A mostly water-repelling protein surface poses a problem of fit. A binder has to cover its aliphatic and aromatic groups with side chains of matching shape, without stranding the polar groups among them. The target here is an MxaD family protein from Mycobacteriales, and the binder is a helical minibinder of 94 residues. All structures and outcomes are model predictions, so experiments might show something different.

Target sequence: MARYIEETVFEAPRNVVYQLFADREGYSEFLPFTVKLVRPGATERQGVGAVHRIGVGPVGVKEEIIELVDGERIQYRVVGGLPVRSHIGTITLTDHPRGTAVHYSMESTPLIPVPDAVMVWVLRQSMSSLVVGAGREAARRGAAGRT

Starting binder: KNPLARKLIKLLKKLIKILKKYKKAVKNAGGGDDGKKVRAEYSQELARAVWAAIHLYARIYNESRDDDDDDDDDDDEIKEIRRLFRRFLAEIAR

At the start, the binder's second helix lies along a target helix, from Trp121 to Val132, and reaches the loops bearing Pro83 and Ile112. Its third helix meets the target's Ala117, Val118 and Trp121. Each candidate is made from, and compared with, the best design so far, called the parent.

## Candidate 1: position 47

For binding to the target, p.Ala47Met is predicted to be detrimental. Ala47, in the second helix, rests against the target's Gln125 and Ser126. With methionine, no reliable binding arrangement emerges. The helices probably approach too closely here to admit a long side chain.

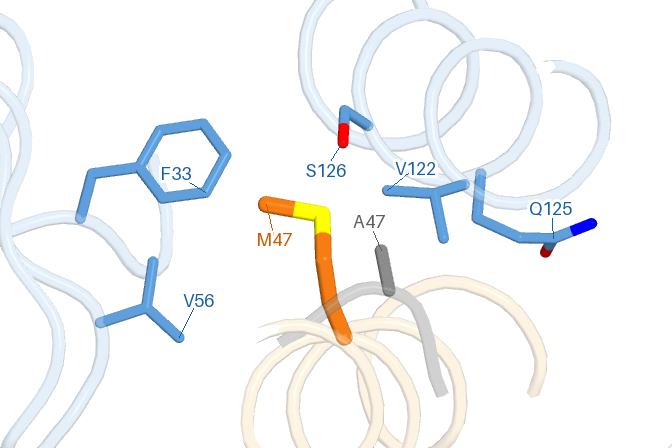
p.Ala47Met near the target's Gln125 and Ser126, with the old side chain gray, the new one orange and target residues blue. Throughout, dashed lines are the polar contacts of just the one model drawn; the text follows the consensus of the predictions, so the two can differ.

## Candidate 2: positions 58 and 89

Combining p.Ala58Pro and p.Leu89Asp gives an impaired binder in the prediction. In the parent, Ala58 touches the target's Ile112, while Leu89, in the third helix, covers its Ala117 and Val118. The variant's placement is uncertain. Proline disrupts helical hydrogen bonding and aspartate is costly to bury, so either could be responsible.

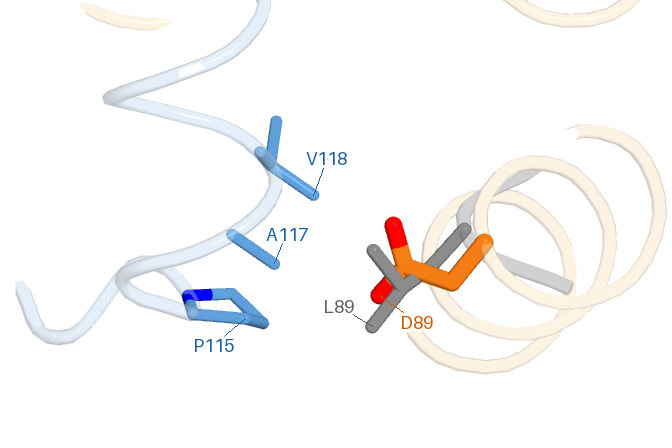
p.Leu89Asp, overlaid on the parent's pose, near the target's Ala117 and Val118.

## Candidate 3: position 89

The change p.Leu89Phe is expected to render the binder less potent. Leucine's contacts with the target's Ala117 and Val118 give way to a complex that cannot be modelled with confidence. Phenylalanine is also hydrophobic, which suggests that this spot selects for shape too, and that a rigid ring fits poorly.

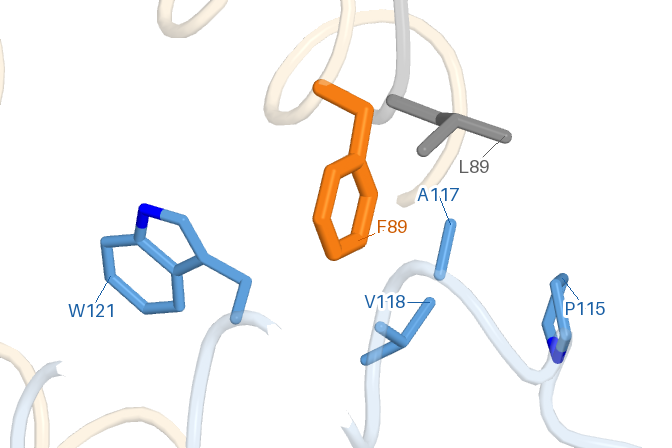
p.Leu89Phe near the target's Ala117, Val118 and Trp121.

## Candidate 4: positions 46 and 58

Pairing p.Leu46Met with p.Ala58Lys is a probable impairment of predicted binding. These second-helix positions originally meet the target's Trp121 and Ile112, respectively, but the variant finds no dependable position. Methionine is more flexible than leucine, and lysine brings length and charge to a small nonpolar contact. Their effects cannot be separated.

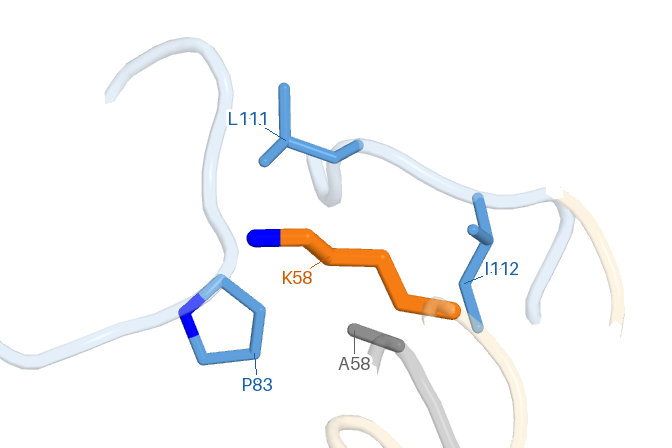
p.Ala58Lys near the target's Pro83, Leu111 and Ile112.

## Candidate 5: positions 33 and 92

Together, p.Asp33Glu and p.Ile92Ala are predicted to be beneficial. Neither acid at position 33, early in the second helix, holds a lasting target contact. In the third helix, Ala92 still touches the target's Trp121, and the binder's Phe85 gains contact with the target's Val118. That helix may settle differently, though the contacts do not clearly explain the gain. This candidate becomes the parent.

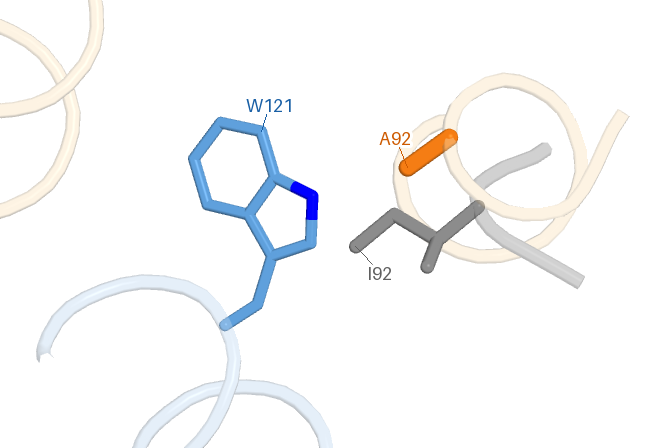
p.Ile92Ala beside the target's Trp121.

## Candidate 6: positions 37 and 92

With p.Lys37Asp and p.Ala92Ile, the computed verdict is a greatly improved binder. Lys37, in the second helix, only grazed the target's Arg136, another positive residue, whereas Asp37 forms a salt bridge with it. The restored Ile92 reaches the target's Val118 as well as Trp121.

Elsewhere, the binder's Leu19 and Trp51 gain contacts with the target's Trp121 and Leu123, respectively. The binder's Ser43 moves its hydrogen bond from the target's Gln125 to the Ser129 backbone, and contacts with the target's Val56 and Pro113 lapse. Charge pairing and fuller packing may both contribute. Both changes are carried forward.

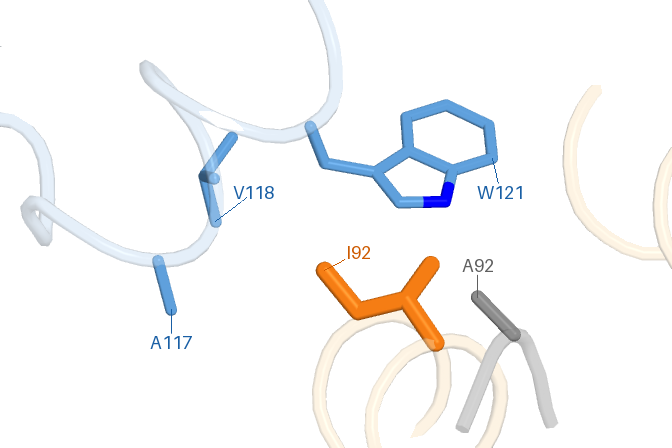
p.Ala92Ile near the target's Val118 and Trp121.

## Candidate 7: positions 44 and 86

In the model, p.Gln44Asp with p.Arg86Lys makes the binder much less potent. Gln44, in the second helix, hydrogen-bonds to the target's Ser129, while the shorter aspartate merely brushes Ser129 and Phe33. The binder also loses its bond from Ser43 to the target's Ser129 backbone, though it regains the one to Gln125. Neither residue at third-helix position 86 steadily engages the target, making position 44 the likelier cause.

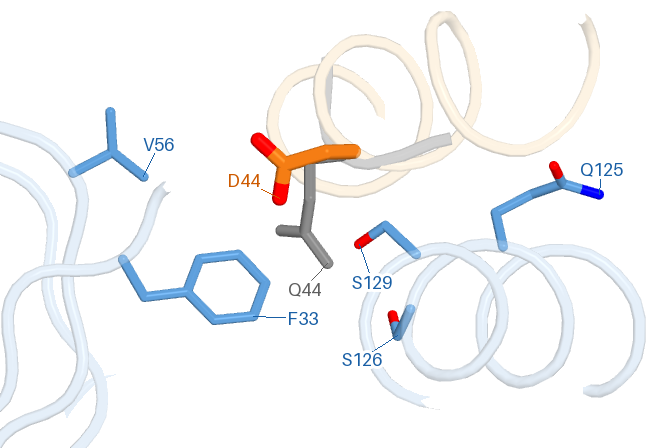
p.Gln44Asp near the target's Phe33 and Ser129.

## Candidate 8: positions 40 and 47

The pair p.Ala40Tyr and p.Ala47Ile amounts to a probable large impairment in the prediction. Ala40, in the second helix, lies against the target's Val132, and Ala47 against its Gln125 and Ser126. Enlarging both leaves no credible docking. Crowding at position 47 would agree with the methionine result, although tyrosine may also interfere.

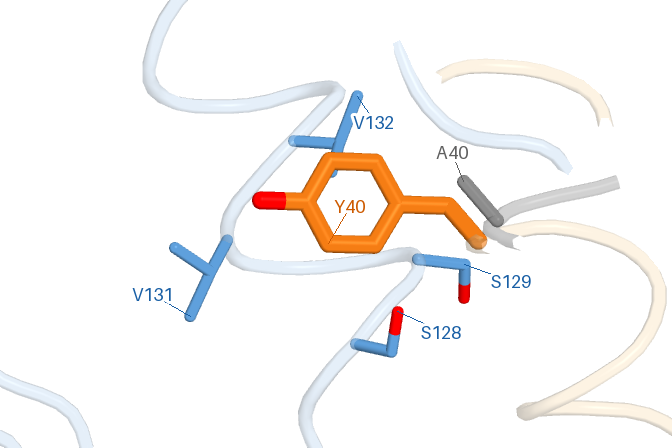
p.Ala40Tyr, overlaid on the parent's pose, near the target's Ser129 and Val132.

## Candidate 9: positions 22 and 46

For modelled binding, p.Tyr22Phe with p.Leu46Glu is strongly detrimental. Tyr22, in the first helix, only skims the target's Gln125, while Leu46 sits against its Trp121. The variant's binding mode is unresolved. A carboxylate is a poor substitute for leucine beside an aromatic ring, but the missing tyrosine hydroxyl could matter too.

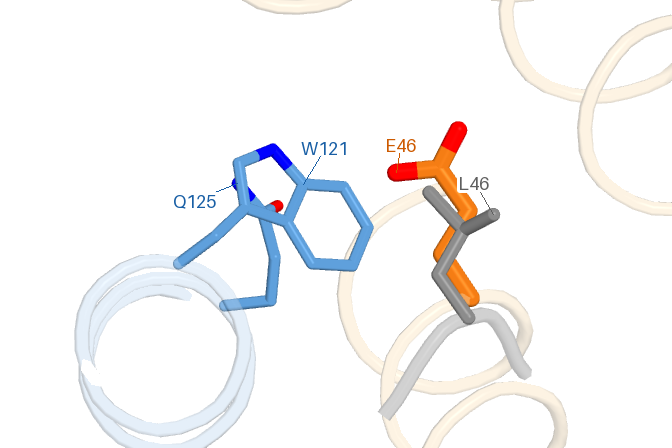
p.Leu46Glu near the target's Trp121 and Gln125.

## Candidate 10: positions 44 and 46

For p.Gln44Thr with p.Leu46Ile, the prediction is a severely impaired binder. Thr44 keeps the hydrogen bond to the target's Ser129 and adds contacts with its Phe33 and Val56. Ile46 still meets the target's Trp121. These contacts do not account for the loss. Both new side chains branch at the beta carbon, which helices tend to disfavor.

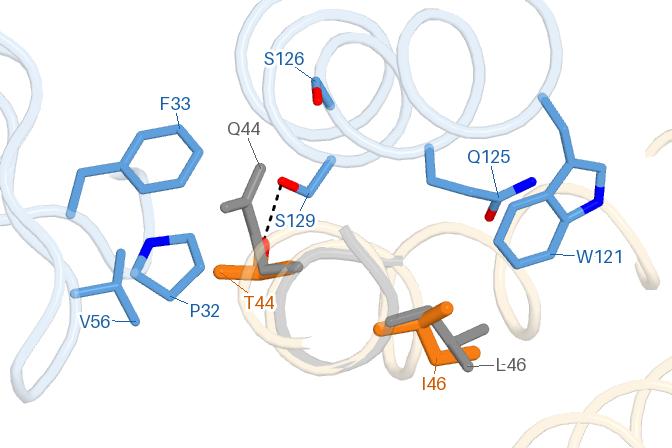
p.Gln44Thr and p.Leu46Ile near the target's Phe33, Val56, Trp121 and Ser129.

## Candidate 11: positions 37 and 40

Introducing p.Asp37Glu and p.Ala40Met is expected to make the binder more potent. Glu37 retains the salt bridge to the target's Arg136 and also lies against its side chain. Met40 extends alanine's contact with the target's Val132 to Gly133, and makes a backbone hydrogen bond with Ser129. The binder's Glu33 now pairs with Arg136 too. Flexible methionine plausibly fills the space that glycine leaves on the target helix. Both changes enter the parent.

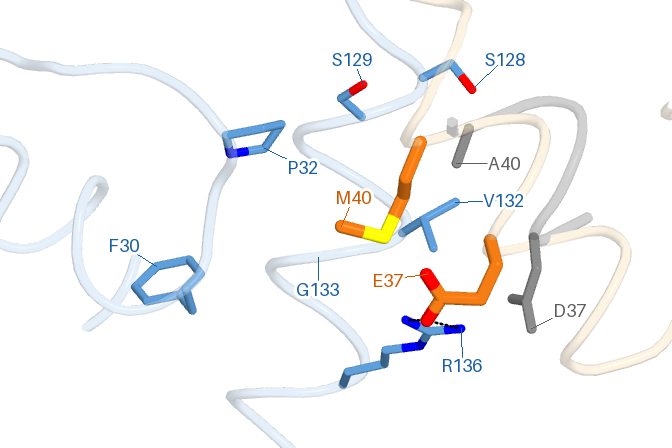
p.Ala40Met and p.Asp37Glu near the target's Val132, Gly133 and Arg136.

## Candidate 12: positions 40 and 88

The model marks p.Met40Thr with p.Phe88Ser as a probable major impairment. Met40 covers the target's Val132 and Gly133, and Phe88, in the third helix, covers its Val118 and Trp121. With smaller, polar residues at both, no trustworthy complex forms, presumably because hydrophobic cover is lost from two separate patches.

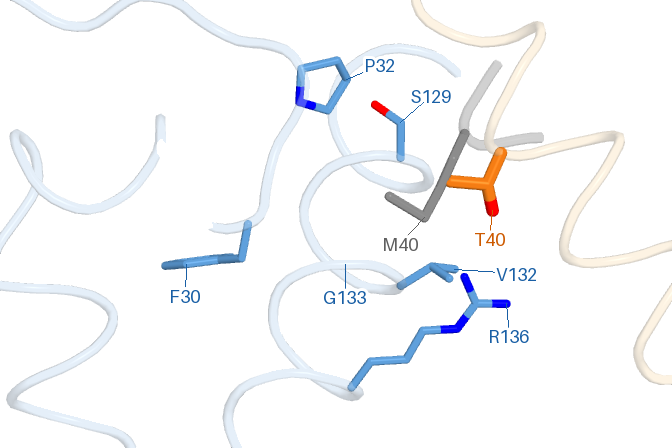
p.Met40Thr near the target's Ser129, Val132 and Gly133.

## Candidate 13: positions 33 and 36

For predicted binding, p.Glu33Arg with p.Lys36Glu is about neutral. Arg33 replaces a salt bridge to the target's Arg136 with a close approach of like charges. About one turn along, Glu36 keeps lysine's contact with the target's Val132 and gains its own bridge to Arg136. The two effects may cancel, and the parent is retained.

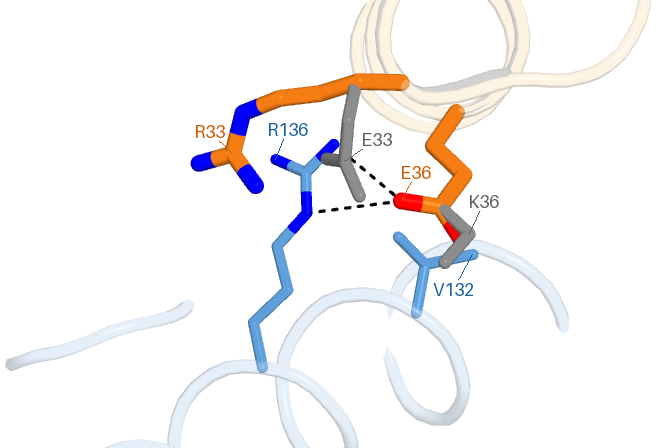
p.Lys36Glu and p.Glu33Arg near the target's Val132 and Arg136.

## Candidate 14: positions 22 and 39

The variant with p.Tyr22Ile and p.Arg39Ser is computed to be a badly impaired binder. In the parent, Tyr22 makes only glancing contact with the target's Gln125, as does second-helix Arg39 with its Ser128 and Ser129. Yet the variant cannot be placed reliably. Such light contacts explain little, and these residues may also support the binder's own fold.

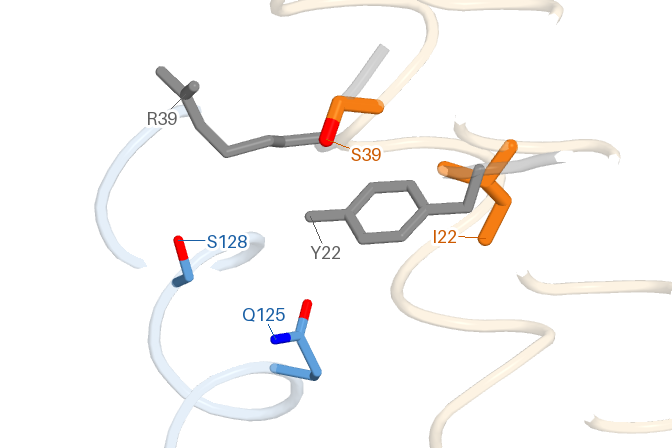
p.Arg39Ser and p.Tyr22Ile near the target's Gln125 and Ser128.

## Candidate 15: position 37

On its own, p.Glu37Asp renders the binder more potent in the prediction. Aspartate gives up glutamate's packing against the target's Arg136 but keeps the salt bridge. The binder's Glu33 adds a backbone hydrogen bond with Arg136, and its Arg39 gains a salt bridge to the target's Glu6 and contact with Val132. The binder's Met40 loses its backbone bond.

The shorter acid may seat this end of the helix better. The result also suggests that methionine drove the gain in candidate 11. Asp37 is carried forward.

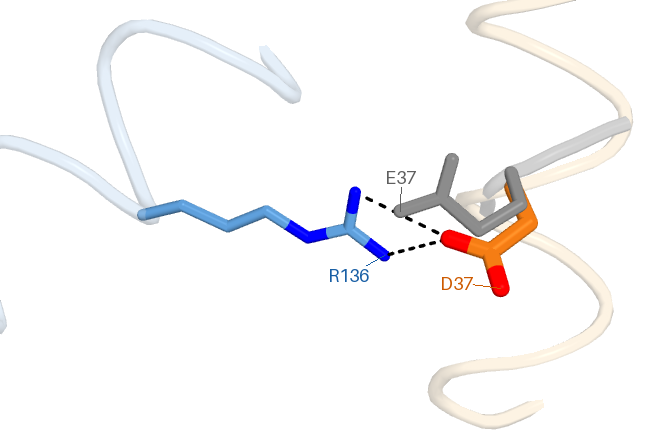
p.Glu37Asp beside the target's Arg136.

## Candidate 16: positions 43 and 51

Combining p.Ser43Gly with p.Trp51Ile is a probable large setback for modelled binding. Both sit in the second helix. Ser43 hydrogen-bonds to the target's Gln125 and Ser128. Trp51 nestles among the target's Leu82, Pro83, Val84, Met119, Val122 and Leu123, and hydrogen-bonds to Ser126. Neither replacement can make those side-chain bonds, and isoleucine probably underfills the pocket. No convincing complex results.

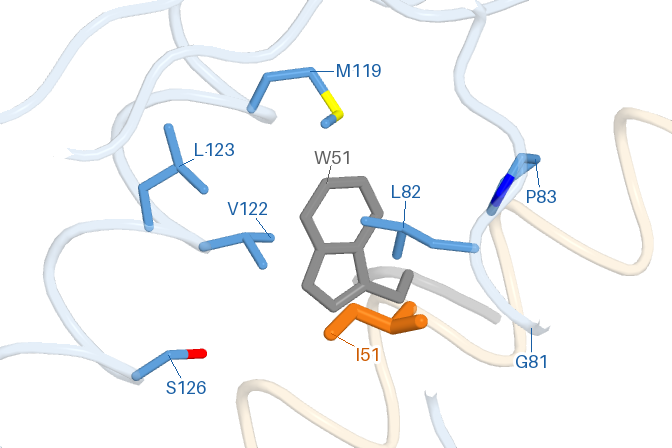
p.Trp51Ile near the target's Leu82, Pro83, Met119, Val122, Leu123 and Ser126.

## Candidate 17: positions 51 and 55

Together, p.Trp51Ile and p.His55Asn are predicted to be highly detrimental. The binder shifts, and Ile51 meets the target's Val59 in place of the tryptophan pocket. Asn55 trades histidine's contact with the target's Pro83 for a hydrogen bond to the Gly81 backbone. New contacts form at the target's Leu31 and Pro32, but the salt bridge to its Glu6 disappears. Both Ile51 variants point to tryptophan as an anchor, though neither isolates it.

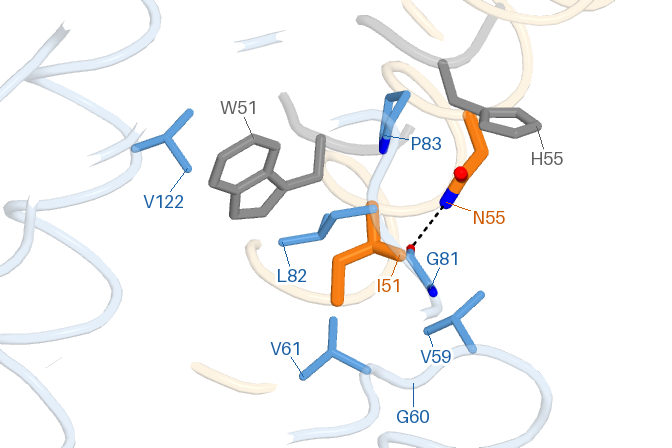
p.Trp51Ile and p.His55Asn near the target's Val59, Gly81 and Pro83.

## Candidate 18: positions 19 and 43

With p.Leu19Phe and p.Ser43Gly, the computed verdict is a greatly impaired binder. Phe19, in the first helix, touches the target's Trp121 just as leucine did. Gly43 loses the hydrogen bonds to the target's Gln125 and Ser128, and the binder's Arg39 parts from the target's Glu6 and Val132. Glycine may both remove polar contacts and loosen the helix, though phenylalanine could share the blame.

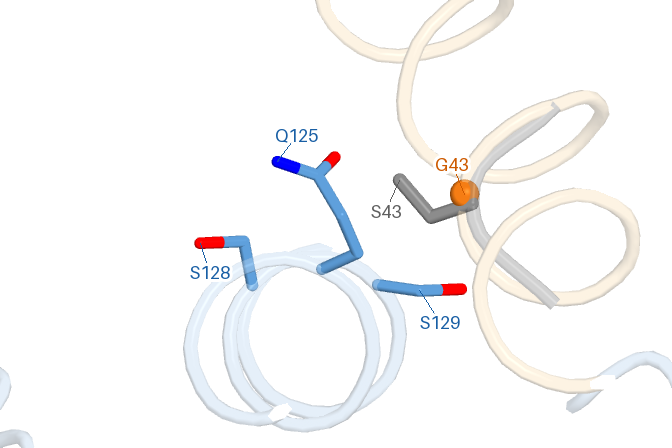
p.Ser43Gly near the target's Gln125, Ser128 and Ser129.

## What the target wants

Candidate 15 is the best design overall, with a confidently modelled interface and predicted binding far better than at the start. Its net changes are p.Asp33Glu, p.Lys37Asp and p.Ala40Met.

Final binder: KNPLARKLIKLLKKLIKILKKYKKAVKNAGGGEDGKDVRMEYSQELARAVWAAIHLYARIYNESRDDDDDDDDDDDEIKEIRRLFRRFLAEIAR

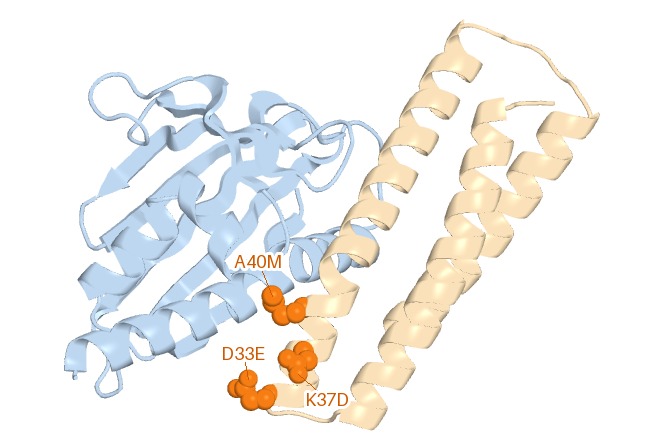
The final complex, with the target pale blue, the binder pale orange and side chains that differ from the start as orange spheres.

The predictions favor a hydrophobic center. The binder's Trp51 fills the pocket between the target's Pro83 loop and its helix, while Leu19, Leu46, Val50, Phe88 and Ile92 surround the target's Trp121. Position 47 appears to need a small side chain. Leucine is preferred to phenylalanine at position 89, and alanine remains the choice at position 58, facing the target's Ile112.

Toward the edge, they favor acids facing the target's Arg136, with glutamate at binder position 33 and aspartate over glutamate at 37. Methionine at position 40 covers the target's Val132 and Gly133. The binder's Ser43 and Gln44 supply hydrogen bonds to the target helix, and its Arg39 pairs with the target's Glu6.

The predictions argue against bulk at position 47, charge on nonpolar contacts, proline, glycine or new beta branching in the second helix, and shrinking Trp51 or Phe88. Most of these cautions come from paired changes, so they are less certain for any single residue.